Student: The target is a response regulator receiver protein from Chthoniobacter, possibly just one domain of it, and the binder is a 63-residue minibinder.

Target: MATSKILVVDDDPKLSRLVATILNRVGGYDVLEENRPFAALATARQFRPDLILLDVDMPGKDGGAISRELGDDALLSRVPVIFVTSLISKSEAGVHHGVRYLAKPVDPHLLLDTVRSLCPRFKPEPQLA

Starting binder: SREALFNILSEMFSAVLKDDDAEALELLEEFMEENEDEMSEEEKEIIEDLYDIFAEWVEEADQ

Where do they meet?

Tutor: On the target's helical stretch from Pro13 to Val26, and a second patch from Lys104 to Leu112. The binder's first helix covers hydrophobic target residues, including Leu15, Leu18, Val19, Ile22 and Pro108, while acidic binder residues pair with the target's Lys14 and Arg25. All structures and outcomes here are predicted by a model, with no binding measured.

Student: What does E3V/L50Y do to the binder?

Tutor: It is predicted to impair binding greatly. Leu50, in the third helix, touches the target's Leu18 and Thr21, whereas tyrosine keeps only Leu18. The ring may fit poorly, though position 3, which makes no steady contact, could also contribute.

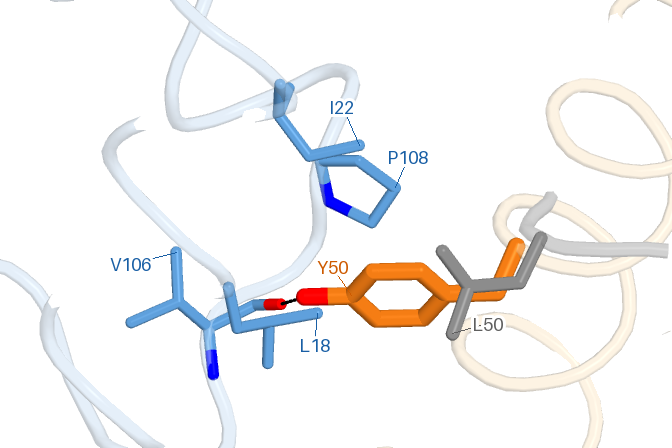
L50Y near target Leu18, Ile22, Val106 and Pro108, with the old binder overlaid on the new pose; old side chains are gray, new ones orange and target residues blue. Dashes in these pictures mark polar contacts in a single prediction; the text goes by what most predictions agree on, which may be fewer bonds.

Student: And F13D/L17F, both in the first helix?

Tutor: This candidate underperforms badly in silico. Phe13 sits among the target's Leu15, Leu18, Val19, Ile22, Val106 and Pro108. Aspartate hydrogen-bonds to the Val106 backbone but loses much of that packing, and burying a charge is probably costly. Phe17 keeps leucine's contacts with target Lys104 and Pro105 and adds Ser86.

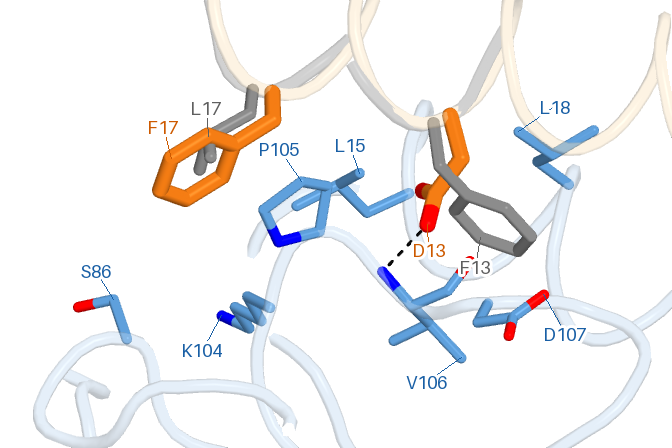
F13D/L17F with target Leu15, Leu18, Ser86 and Lys104 through Asp107.

Student: How about F13Y/I46E?

Tutor: The pair is predicted to impair binding. Tyr13 gains the target's Pro105 but loses Ile22 and Pro108, perhaps shifting to accommodate its hydroxyl. Glu46 touches target Arg25 as isoleucine does, while the binder's Asp19 and Glu45 lose their salt bridges.

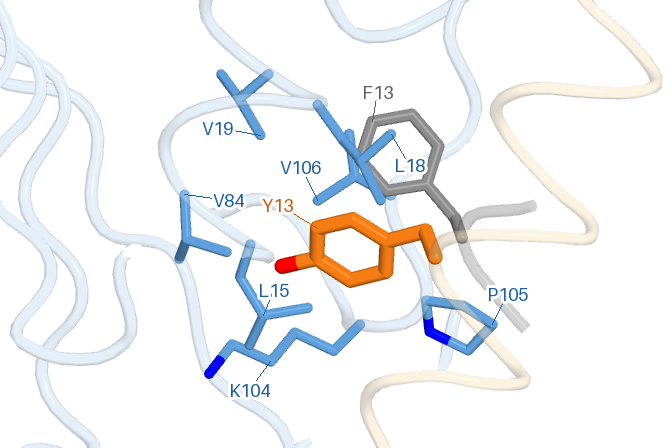
F13Y with target Leu15, Leu18, Val19, Pro105 and Val106.

Student: What happens with L9Q/L50I?

Tutor: It underperforms severely in silico, and the binder cannot be placed reliably. In the incumbent, the best design so far, Leu9 lies against the target's Ile22 and Pro108. Polar glutamine may suit that surface poorly, and beta-branched isoleucine may disturb the third helix.

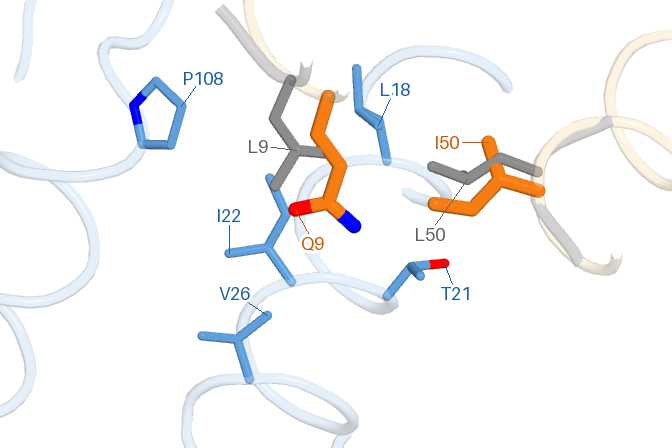
L9Q/L50I laid onto the earlier pose, with target Leu18, Thr21, Ile22, Val26 and Pro108.

Student: Where does F6E/F31V land?

Tutor: It underperforms in silico. The binder's Phe6 covers the target's Val26, His109 and Leu112, and glutamate retains only His109. Position 31 has no steady target contact, but shrinking it might loosen the binder's own fold.

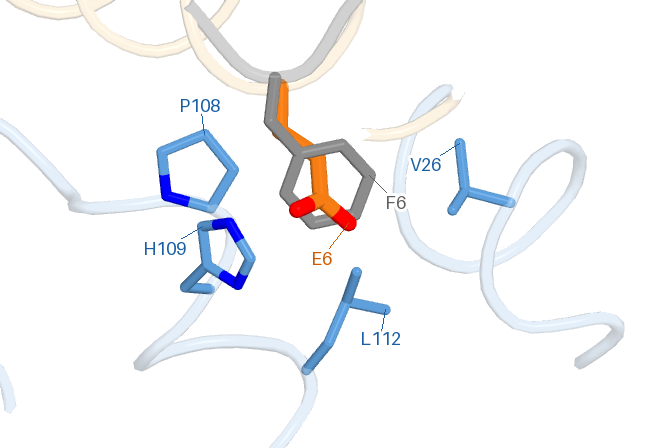
F6E with target Val26, Pro108, His109 and Leu112.

Student: What about F13H/D21N?

Tutor: Predicted binding is about unchanged. His13 touches the target's Leu15, Leu18, Pro105 and Val106, so a flat ring may partly stand in for phenylalanine. Asn21, in the second helix, still touches target Lys14 but loses aspartate's salt bridge, as does the binder's Asp19. These losses leave the tie unexplained, and the incumbent stays.

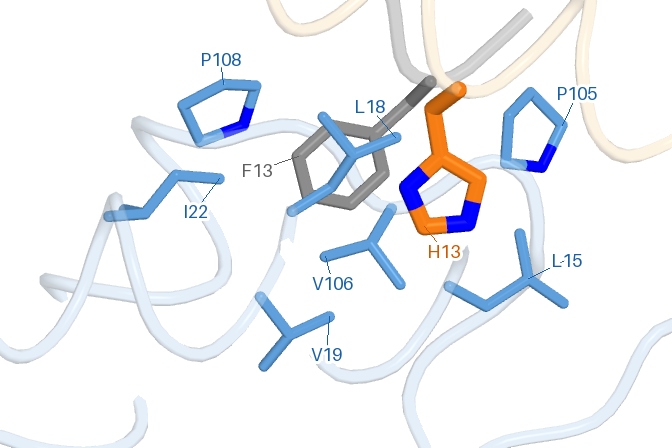
F13H with target Leu15, Leu18, Val19, Ile22, Pro105, Val106 and Pro108.

Student: And D21E/L50P?

Tutor: Together they are predicted to impair binding. Glu21 preserves the salt bridge to target Lys14, and Pro50 still touches Leu18 and Thr21. With contacts so similar, a plausible cause is proline straining the third helix, since it lacks a backbone amide hydrogen.

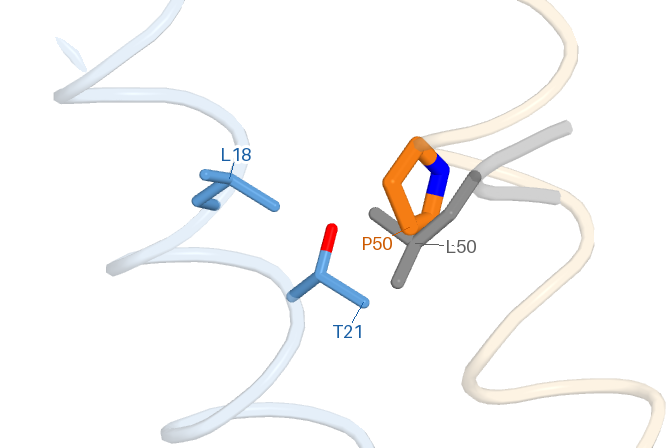
L50P with target Leu18 and Thr21.

Student: How does F6E/F13P fare?

Tutor: It underperforms by a wide margin in silico, with no dependable placement on the target. The first helix loses two aromatic rings and gains a proline, which could damage both its packing and its shape.

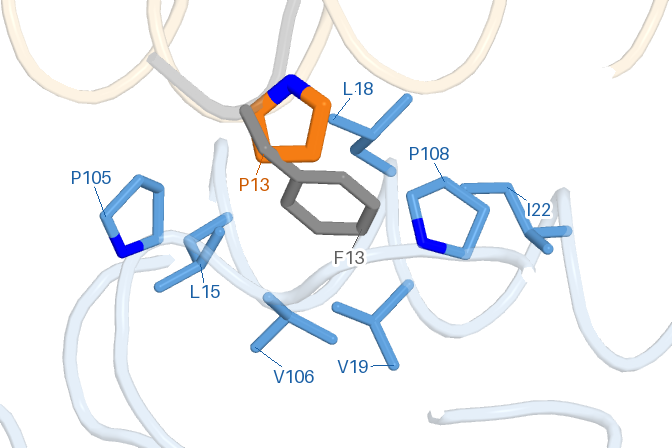
F13P with target Leu15, Leu18, Val19, Ile22, Pro105, Val106 and Pro108.

Student: What comes of F6A/L17N?

Tutor: It is predicted to improve binding and becomes the incumbent. Ala6 keeps only the target's His109, and Asn17 gives up steady contact with Lys104 and Pro105. The third helix seems to resettle: Ile46 reaches target Val26 and Ile53 reaches Thr21, while Leu50 loses its contacts. A polar residue may suit the edge at position 17, but the contacts don't clearly explain the gain.

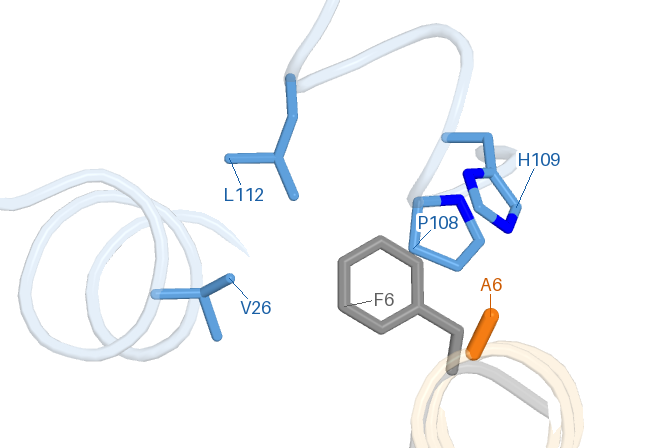
F6A with target Val26, Pro108, His109 and Leu112.

Student: From that design, what does F13M/D21Q do?

Tutor: It underperforms in silico. Methionine keeps four of phenylalanine's target partners but misses Ile22 and Pro108, and Gln21 touches target Lys14 without a salt bridge. The earlier histidine and asparagine pair tolerates similar losses, so ring shape may matter, though the background differs.

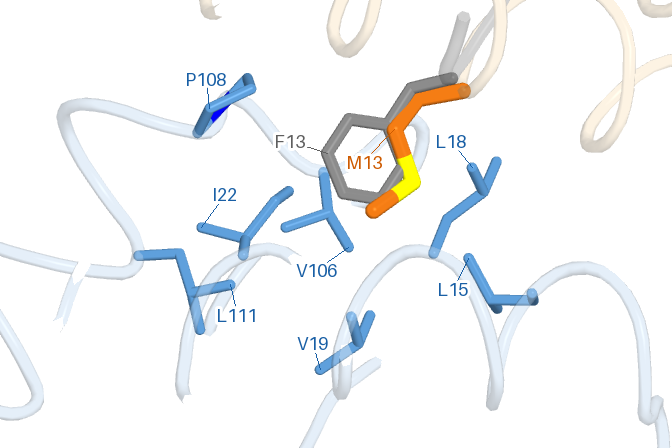
F13M with target Leu15, Leu18, Val19, Ile22, Val106, Pro108 and Leu111.

Student: And A6F/E45S?

Tutor: This candidate outperforms the incumbent in silico and replaces it. The restored Phe6 extends from target His109 to Val26, Pro108 and Leu112. In the third helix, Ser45 hydrogen-bonds to target Arg25, which Glu45 only grazes in the previous design. Either replacement could help. The binder now carries Asn17 and Ser45 forward.

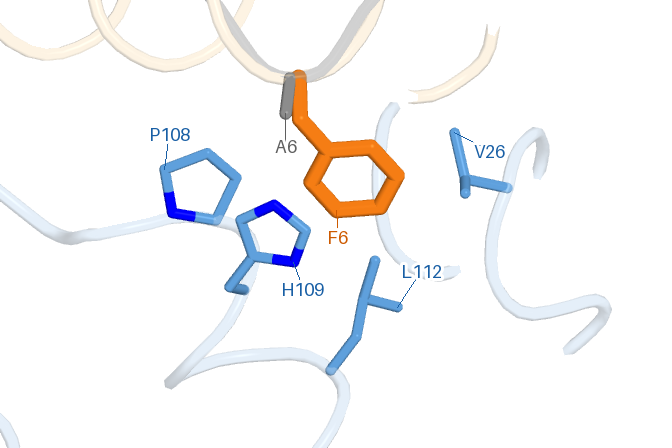
A6F with target Val26, Pro108, His109 and Leu112.

Student: What is the result of E30R/I53F?

Tutor: It is predicted to impair binding. Ile53 rests on the target's Arg17 and Thr21, whereas phenylalanine leaves Thr21 for Pro13 and Lys14. The binder's Trp57 loses Arg17, suggesting that the rings compete for space. Position 30 has no steady target contact either way.

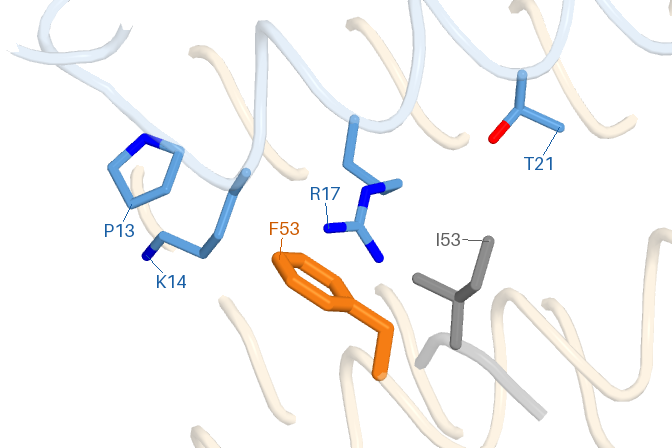
I53F with target Pro13, Lys14, Arg17 and Thr21.

Student: How about N35H/W57V?

Tutor: In silico it underperforms heavily. Trp57, late in the third helix, lies against the target's Lys14 and Arg17, and valine reaches only Lys14. A broad ring probably covers those long side chains better. Neither residue at position 35 steadily touches the target.

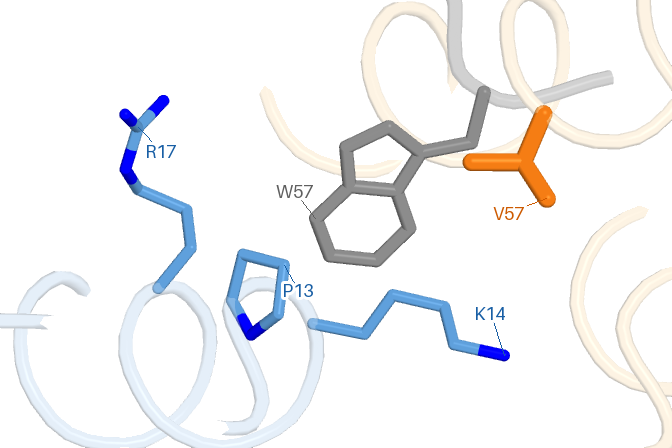
W57V with target Pro13, Lys14 and Arg17.

Student: And S14E/D21A?

Tutor: These are predicted to impair binding sharply. The binder's Glu14 presses on target Pro105, which serine hardly reaches, and Ala21 touches target Lys14 without the salt bridge. Asparagine loses that bridge too in a candidate that ties, so the missing charge may not be the whole explanation.

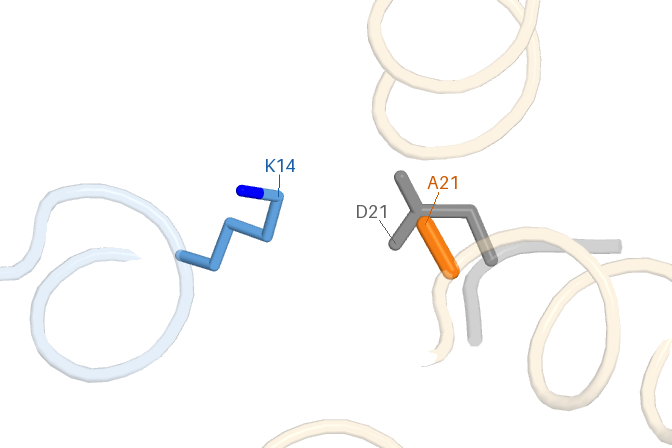
D21A with target Lys14.

Student: What does D49E/I53F give?

Tutor: It underperforms in silico. Glu49 maintains aspartate's salt bridge to target Arg25. Phe53 again trades target Thr21 for Lys14, and Trp57 again loses Arg17. The repetition points toward phenylalanine, although it never appears alone.

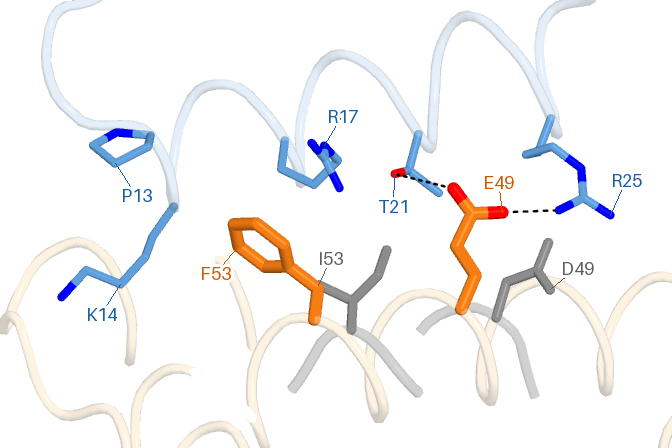
D49E/I53F with target Pro13, Lys14, Arg17, Thr21 and Arg25.

Student: What about F6E/S45F?

Tutor: This combination is predicted to impair binding. Glu6 hydrogen-bonds to target His109 but leaves Val26, Pro108 and Leu112. Phe45 leans on target Arg25 and cannot supply serine's hydrogen bond. Either loss could matter.

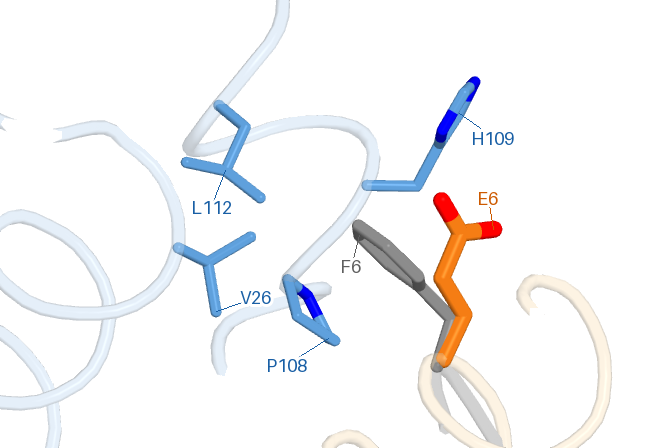
F6E with target Val26, Pro108, His109 and Leu112.

Student: And I46L/W57M?

Tutor: The candidate underperforms in silico. Leu46 retains the target's Arg25, and Met57 retains Lys14 and Arg17. Elsewhere, the binder's Val16 loses Leu18 and Ile53 loses Thr21, while Leu50 gains both. These swaps explain little, though flexible methionine may pack less well than tryptophan.

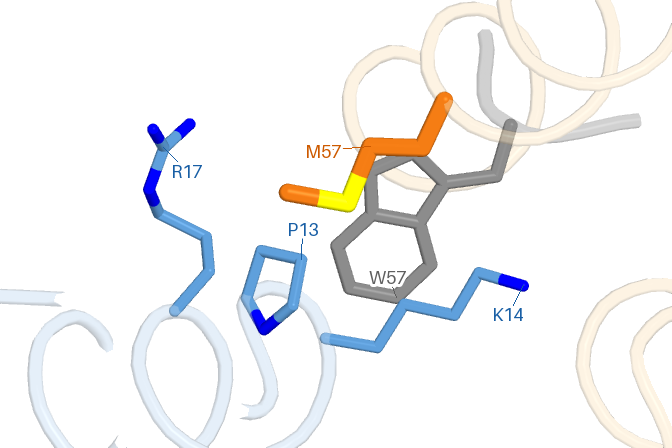
W57M with target Pro13, Lys14 and Arg17.

Student: Which design is best overall?

Tutor: The one carrying L17N/E45S, with Phe6 restored. It far outperforms the start in silico, and its interface is predicted with confidence. Its Asn17 now touches target Pro105.

Final binder: SREALFNILSEMFSAVNKDDDAEALELLEEFMEENEDEMSEEEKSIIEDLYDIFAEWVEEADQ

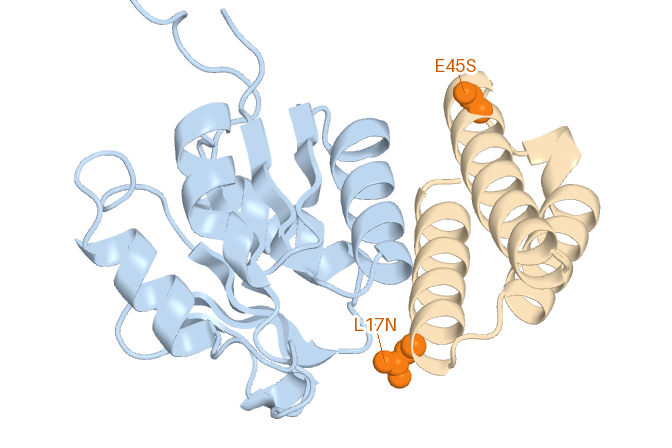
The final complex, with the target pale blue, the binder pale orange and side chains that differ from the start as orange spheres.

Student: So what does this target want from a binder?

Tutor: The predictions favor a hydrophobic face on the first helix, with Phe13 at its center, Leu9 against the target's Ile22 and Pro108, and Met12 and Val16 against its Leu18. Phe6 covers the Val26 and Leu112 end, although a candidate with alanine there also improves, and one with histidine at 13 ties.

Around that face, they favor polar Asn17, acidic Asp19 and Asp21 toward target Lys14, and Ser45, Ile46 and Asp49 around target Arg25. Compact Ile53 and broad Trp57 cover target Arg17 and its neighbors.

They disfavor acidic residues at binder positions 6 and 13, glutamine at 9, proline within the helices, bulky rings at 50 and 53, and smaller side chains at 57. Because the replacements come in pairs, each individual preference remains an inference.